# Mutating a minibinder against an IS110-like transposase domain

The target is the Transposase IS110-like N-terminal domain-containing protein from Actinomycetes: MFYVGIDVHRKRSQVAVIDQDGQVLANRNVPNGVEPILKVIGGLPPGTPAASGAAYGTSWLVELLEDYGFAPHLVHPSRCKVIASARLKNDKAGAAILGQLLRADLLPEA

The starting binder is a 93-residue miniprotein: HLSAKEEMREIRREVYEQLAELYEDTHKGYLKMLKEAKSKEEKKEIFDTMQDGAEAFAELFAQSPEPKFRKIGKQVKKQNKKDQKEKKKALGQ

Here is the predicted structure of the unmutated complex.
Amino acid sequence: MFYVGIDVHRKRSQVAVIDQDGQVLANRNVPNGVEPILKVIGGLPPGTPAASGAAYGTSWLVELLEDYGFAPHLVHPSRCKVIASARLKNDKAGAAILGQLLRADLLPEA
Amino acid sequence: HLSAKEEMREIRREVYEQLAELYEDTHKGYLKMLKEAKSKEEKKEIFDTMQDGAEAFAELFAQSPEPKFRKIGKQVKKQNKKDQKEKKKALGQ
Repeated sequence: MFYVGIDVHRKRSQVAVIDQDGQVLANRNVPNGVEPILKVIGGLPPGTPAASGAAYGTSWLVELLEDYGFAPHLVHPSRCKVIASARLKNDKAGAAILGQLLRADLLPEA
Repeated sequence: HLSAKEEMREIRREVYEQLAELYEDTHKGYLKMLKEAKSKEEKKEIFDTMQDGAEAFAELFAQSPEPKFRKIGKQVKKQNKKDQKEKKKALGQ
């Protein structure tokens, strides 16, 4: 069982892959787009959950995830503040905490 | 061996520990930003962001079934109150 955390920025996204034991298997900064994101997550099993920021302008990511067999989970706007705090540390922390919240069933969804 | 409920409890404990570390690291980061801030407007923005973050962390900790983490949530709220007093001093309010 894997868990994906995707923190979308203007031109790039931070993508973290976490296994069932909470180990961060990948945490990559990639250009926005189908191919760069799939290079990170494309080998993962169908139905793999993926958490994403629910900020406006992420519908393209939700469509990508659904088209390629992932289960998208959006972050509730009022809960984005934990992620904003993680970004203070670094972008990798923001993507990783999204995936960990998803794994723990603590992700506040929109 | 372990039930699904027991597995989720162990996962949540691990993640709450990560959240506690994250809160401490980011709080230290905000305090550093306050030391480096040069205007009352900049300080106000930093304090407001600190408050919003602390409220979000406290809410997550309050959901824990374990008293240890609910206690951490109360400590976050207490620190947030102290930080709001420091905001008033820094802004002359």

The site is largely helical, covering target residues from Lys81 to Lys89 and from Ile97 to Ala104, along with loop residues that include Asp105 and Leu106. The binder faces it with its first two helices. All structures and binding outcomes here are computed, and none is measured.

Each design mutates the current lead, initially the starting binder, and is compared with it.

## Design 1: Q18E, E59D

Problem. What do Q18E in helix 1 and E59D in helix 2 do?

Solution. Predicted binding is weaker. Binder Gln18 packs against target Gln100, whereas Glu18 only grazes it. Position 59 has marginal contact with target Arg79 either way. The likelier cause is therefore the charge at 18, which may favor water over a neutral partner. The lead is unchanged.

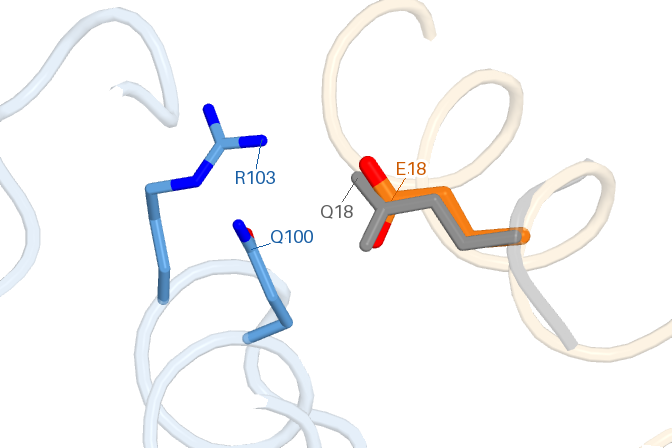
Q18E near target Gln100 and Arg103, with the old side chain gray, the new one orange and target residues blue. Throughout, dashed lines are the polar contacts of just the one model drawn; only those that persist from model to model count as bonds in the text.

## Design 2: I11P, G29A, E59D

Problem. How does the binder fare with I11P, G29A and E59D?

Solution. It is predicted to bind far more weakly. Binder Ile11 rests on target Arg103 and Ala104, but Pro11 hardly reaches them, and nearby Met8 loses Ala104 too. Proline lacks the amide hydrogen a helix needs, so it probably distorts this stretch. Ala29 gains packing on target Leu88, while Asp59 drifts from target Arg79. The mutations are dropped.

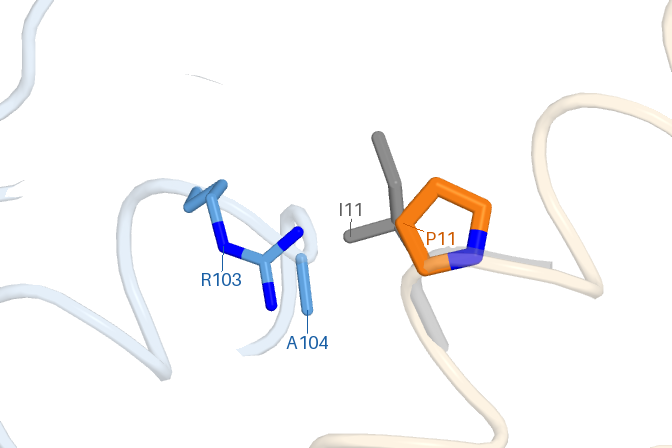
I11P beside target Arg103 and Ala104.

## Design 3: L19F, L22A, Y30P

Problem. What follows from L19F, L22A and Y30P, all in helix 1?

Solution. By the model, this design is much less likely to bind. It has no reliable placement, so only the old contacts can be read: binder Leu19 on target Ile97 and Leu101, Leu22 on Ala86 and Ile97, and Tyr30 on Leu88. Reshaping this hydrophobic face while adding a proline plausibly ruins the fit. The lead stays.

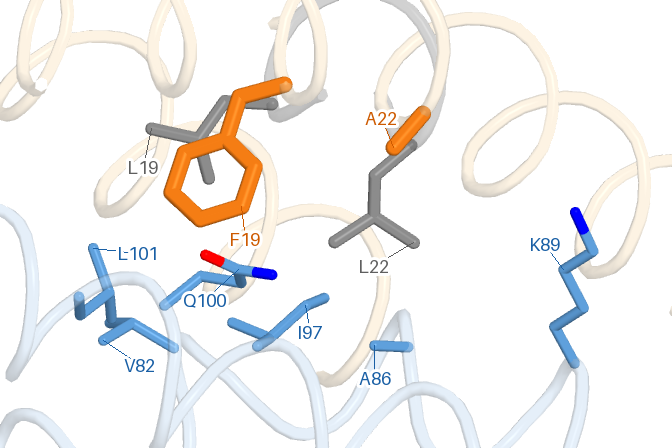
L19F and L22A with target Ala86, Ile97 and Leu101.

## Design 4: M8F, Q18S, Y30N

Problem. What is the effect of combining M8F, Q18S and Y30N?

Solution. The combination is predicted to impair binding severely, leaving the binder's position uncertain. In the lead, binder Met8, Gln18 and Tyr30 cover target Ala104, Gln100 and Leu88, respectively. Serine and asparagine offer less packing surface, and phenylalanine is stiffer than methionine, but their effects cannot be separated. None is kept.

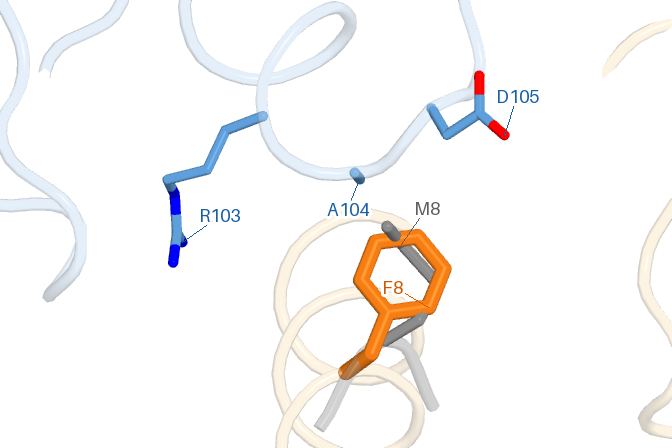
M8F near target Arg103, Ala104 and Asp105.

## Design 5: L19M, L22Q, D52E

Problem. How do L19M, L22Q and D52E compare with the current lead?

Solution. Predicted binding weakens. Binder Met19 merely brushes target Ile97 and Leu101, and Gln22 keeps Ile97 but loses Ala86. Glu52 still touches target Lys81, without the salt bridge that Asp52 makes. Binder Asp25 also loses its bridge to target Lys89, amid other gains and losses. The original leucines seem to fill this nonpolar patch better, and the lead stands.

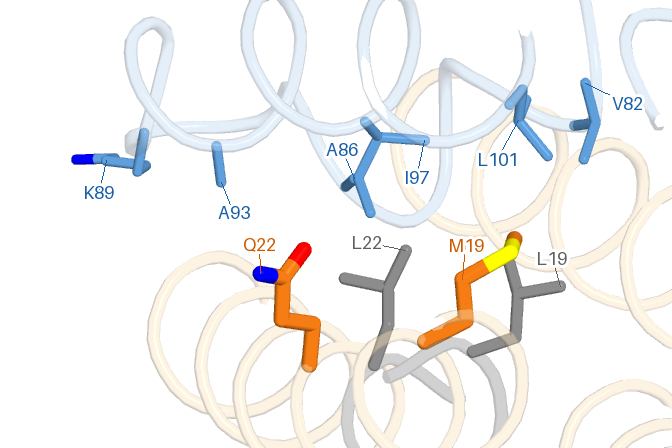
L22Q and L19M with target Ala86, Ile97 and Leu101.

## Design 6: Q18L, G53E, L60V

Problem. What happens with Q18L, G53E and L60V?

Solution. Predicted binding is much weaker. Locally, little looks amiss: binder Leu18 and Val60 keep target Gln100 and Val82, and Glu53 adds a hydrogen bond to target Ser85. However, binder Leu19, Thr26 and Met33 lose target Leu101, Ser85 and Leu88, respectively. Added bulk at 53 or shorter reach at 60 may shift how the helices sit. The design is set aside.

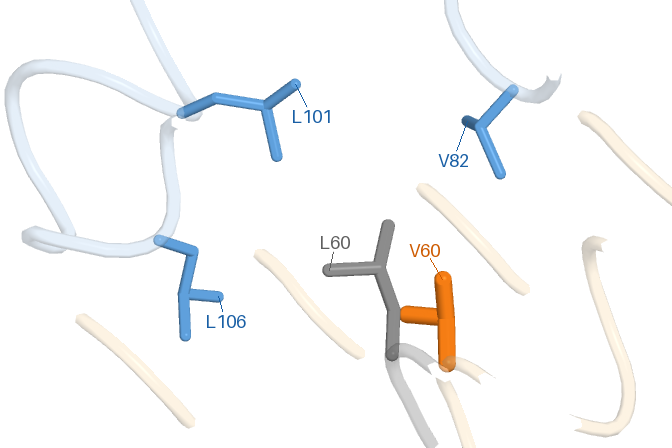
L60V near target Val82, Leu101 and Leu106.

## Design 7: E14P, F57R

Problem. How does the model respond to E14P and F57R?

Solution. The binder is predicted to bind more weakly. Replacing Glu14 with proline removes a salt bridge to target Arg103. Arg57 trades phenylalanine's packing on target Val82 and Ser85 for a hydrogen bond to the Val82 backbone. Binder Arg12 gains contacts, but Gln18 loses target Gln100 and Leu19 loses Leu101. The additions apparently cannot repay these losses, so the lead remains.

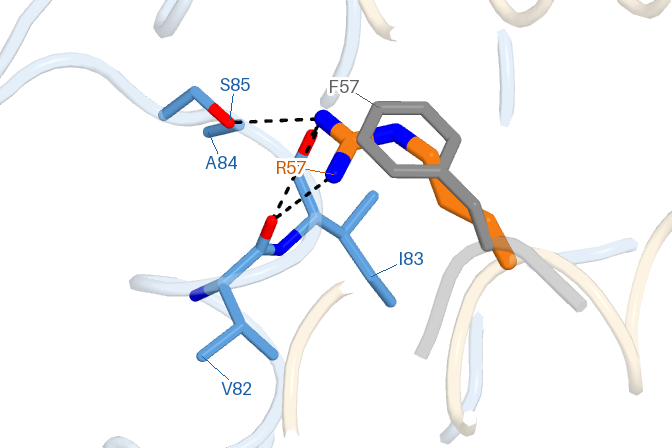
F57R beside target Val82 and Ser85.

## Design 8: Q18M, T26S, A56G

Problem. What comes of Q18M, T26S and A56G?

Solution. Together they are predicted to improve binding. Binder Met18 and Ser26 preserve packing on target Gln100 and Ser85, while Gly56 only skims target Val82. The salt bridge to target Lys81 passes from binder Asp52 to Glu55. Smaller side chains might let the helices settle closer, but the contacts do not clearly explain the gain. This becomes the current lead, with all three mutations carried forward.

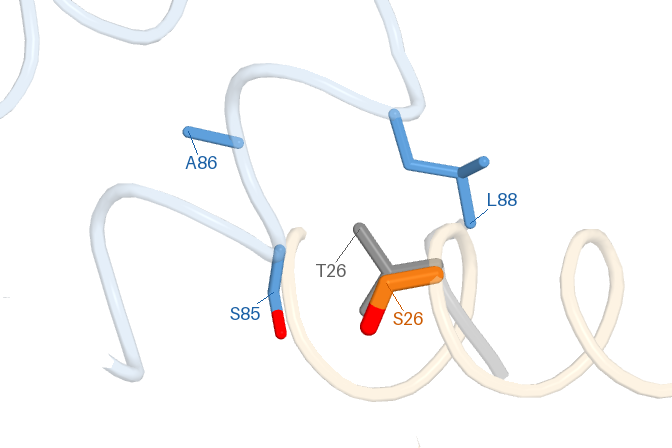
T26S near target Ser85, Ala86 and Leu88.

## Design 9: M18Q, E59D, Q63E

Problem. What do M18Q, E59D and Q63E do to this lead?

Solution. Predicted binding is about the same. Binder Gln18 packs on target Gln100 as methionine does, position 59 stays out of contact, and Glu63 adds a salt bridge to target Arg79. Unless effects cancel, glutamine and methionine serve similarly at 18. The lead keeps Met18 and takes neither of the other mutations.

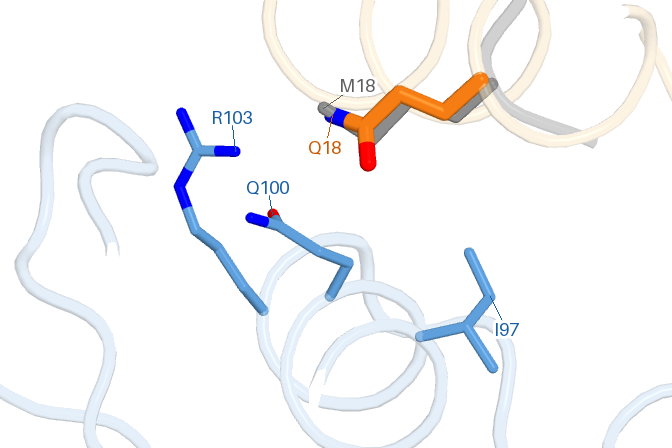
M18Q beside target Ile97, Gln100 and Arg103.

## Design 10: D48E, G53M

Problem. What results from D48E and G53M in helix 2?

Solution. The pair is predicted to impair binding. Binder position 48 has no lasting target contact in either form. Met53 only grazes target Val82 and Ser85, and binder Phe57 loses Ser85, although Glu59 gains a bridge to target Arg79. As with Glu53 earlier, a long side chain may crowd a space that suits glycine. Both mutations are discarded.

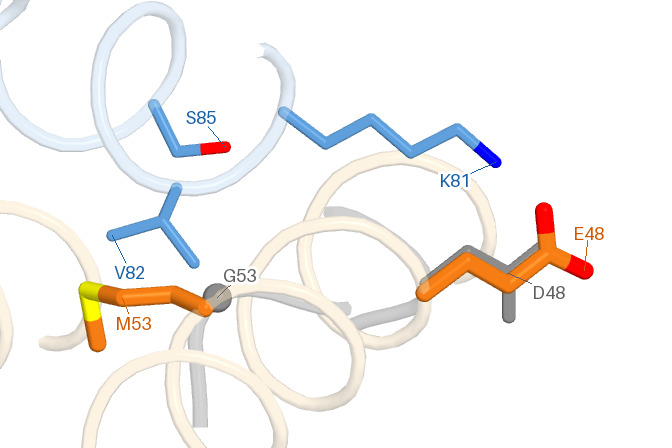
G53M and D48E with target Lys81, Val82 and Ser85.

## Design 11: E14K, M18E

Problem. How do E14K and M18E affect the binder?

Solution. It becomes far less likely to bind, by the model. Binder Lys14 abandons the salt bridge to target Arg103, whose charge it now shares. Glu18 again makes scant contact with target Gln100, and binder Val15 loses that residue too. Charge repulsion and lost packing probably compound each other. The lead holds.

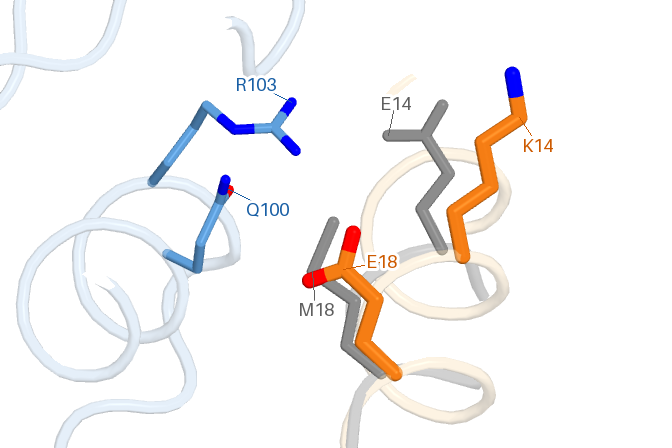
M18E and E14K near target Gln100 and Arg103.

## Design 12: Y30I, L60R

Problem. Where do Y30I and L60R take the design?

Solution. Predicted binding falls sharply. Binder Ile30 retains the contact with target Leu88. Arg60, however, leaves target Val82 to pack on Leu106 and hydrogen-bond to its backbone. Binder Ser26 also gains a hydrogen bond, to the target Ser85 backbone. Losing leucine's nonpolar fit at 60 is a plausible cause, though the missing tyrosine ring may contribute. Neither mutation is adopted.

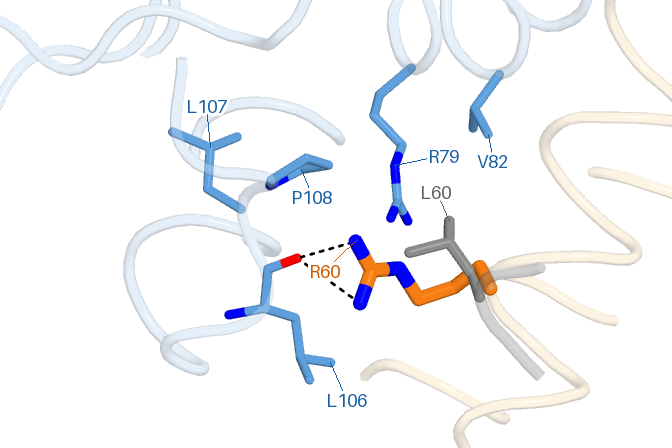
L60R among target Arg79, Val82 and Leu106.

## Design 13: R12N, M18L

Problem. What changes with R12N and M18L?

Solution. This design is predicted to bind more weakly. Binder Arg12 packs on target Ala104, hydrogen-bonds to its backbone and forms a salt bridge with Asp105. The short, neutral Asn12 keeps only the hydrogen bond. Since Leu18 still packs on target Gln100, losing arginine's reach and charge is the more evident explanation. The lead is retained.

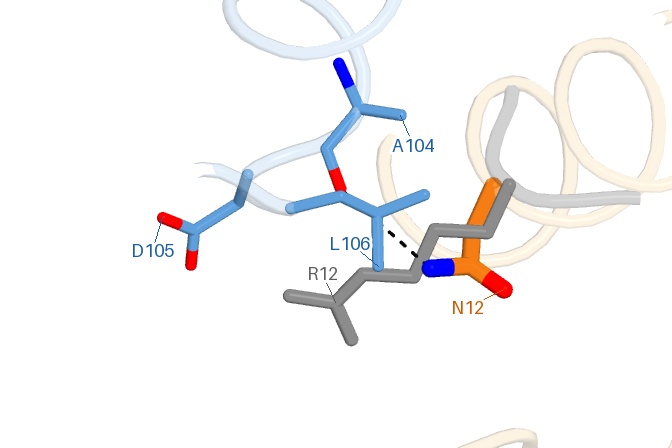
R12N beside target Ala104, Asp105 and Leu106.

## Design 14: R12Q, L19F, L60H

Problem. How does the set R12Q, L19F and L60H perform?

Solution. It is predicted to impair binding greatly. Binder Gln12 keeps target Ala104 and adds Leu106, but loses the Asp105 salt bridge. Phe19 retains target Ile97 and Leu101, while His60 touches target Val82, Leu101 and Pro108. Broader contact need not mean better fit: the rings may crowd this surface, and histidine brings polar atoms into it. The lead is unchanged.

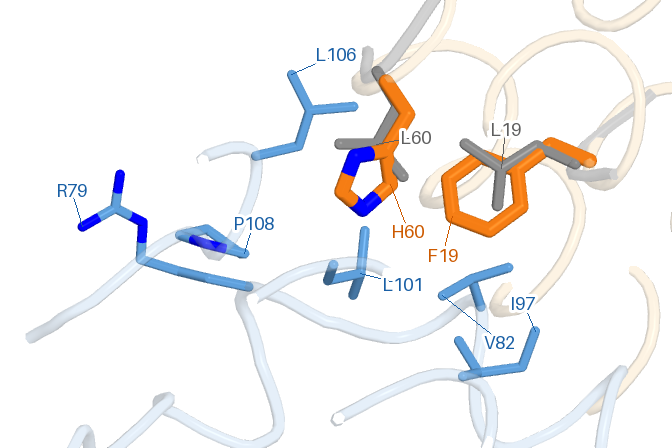
L60H and L19F with target Val82, Ile97, Leu101 and Pro108.

## Design 15: E17D, Q63E

Problem. What is the outcome of E17D and Q63E?

Solution. Predicted binding is essentially unchanged. Neither acid at binder position 17 engages the target, while Glu63 again bridges to target Arg79. This ion pair probably adds little because water already solvates both charges well at the interface edge. Neither mutation is carried forward.

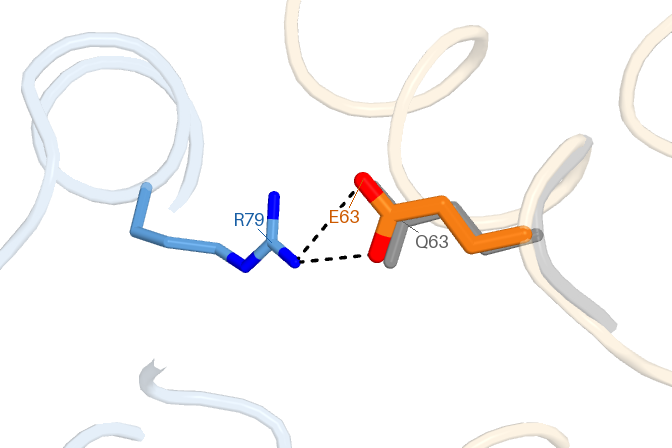
Q63E near target Arg79.

## Design 16: G29L, E55N

Problem. What do G29L and E55N bring?

Solution. Predicted binding is stronger. Binder Gly29 scarcely meets target Leu88, whereas Leu29 packs on Leu88 and Lys89. Binder Leu22 and Asp25 now pack against Lys89 as well. Asn55 gives up the salt bridge to target Lys81, but binder Asp52 resumes it. Leucine plausibly fills a gap and steadies the helix, though its effect is not isolated. Both mutations enter the lead.

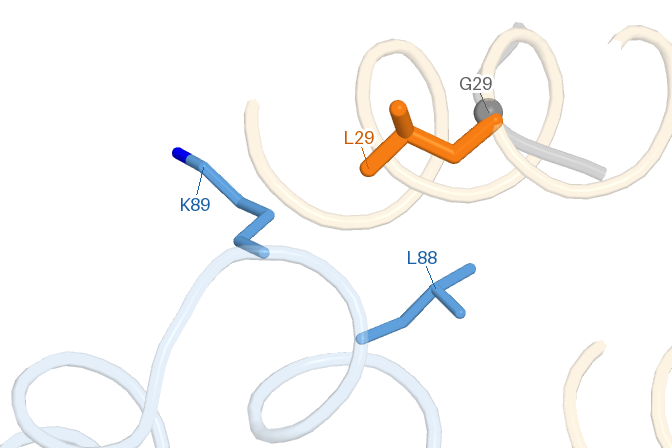
G29L beside target Leu88 and Lys89.

## The resulting binder

Design 16 is the best overall. It carries Q18M, T26S, G29L, E55N and A56G, has a confidently modelled interface, and is predicted to bind more tightly than the starting binder.

Its sequence is: HLSAKEEMREIRREVYEMLAELYEDSHKLYLKMLKEAKSKEEKKEIFDTMQDGANGFAELFAQSPEPKFRKIGKQVKKQNKKDQKEKKKALGQ

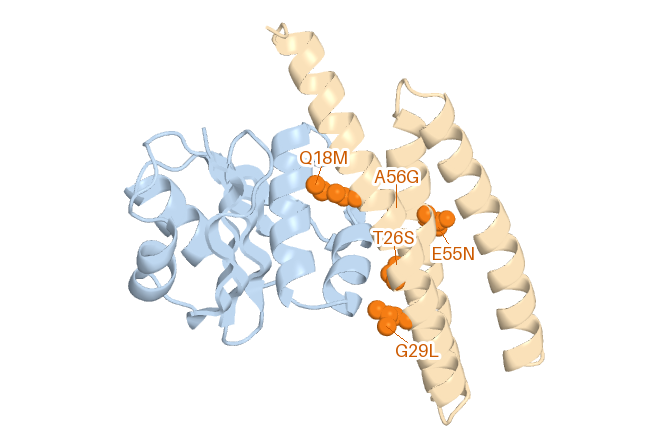
The final complex, with the target pale blue, the binder pale orange and side chains that differ from the start as orange spheres.

## What this target wants

The predictions favor a long hydrophobic face on binder helix 1. Met8, Ile11 and Val15 surround target Ala104, and Tyr16 meets target Leu106. Leu19 and Leu22 cover target Ile97 and its neighbors, while Leu29, Tyr30 and Met33 cover target Leu88. On helix 2, Phe57 and Leu60 hold target Val82. The better designs have small residues at binder positions 26, 53 and 56, and methionine or glutamine at 18.

The favored charges pair binder Arg12 with target Asp105, Glu14 with Arg103, Asp25 with Lys89, and an acid at 52 or 55 with Lys81. An extra bridge to target Arg79 brings no evident gain.

Because mutations come in groups, these preferences are inferences. The predictions argue against proline in helix 1, glutamate at binder position 18, long side chains at 53, removing the charges at 12 or 14, and replacing the leucines at 19, 22 or 60. Above all, they favor preserving nonpolar packing over trading it for new hydrogen bonds.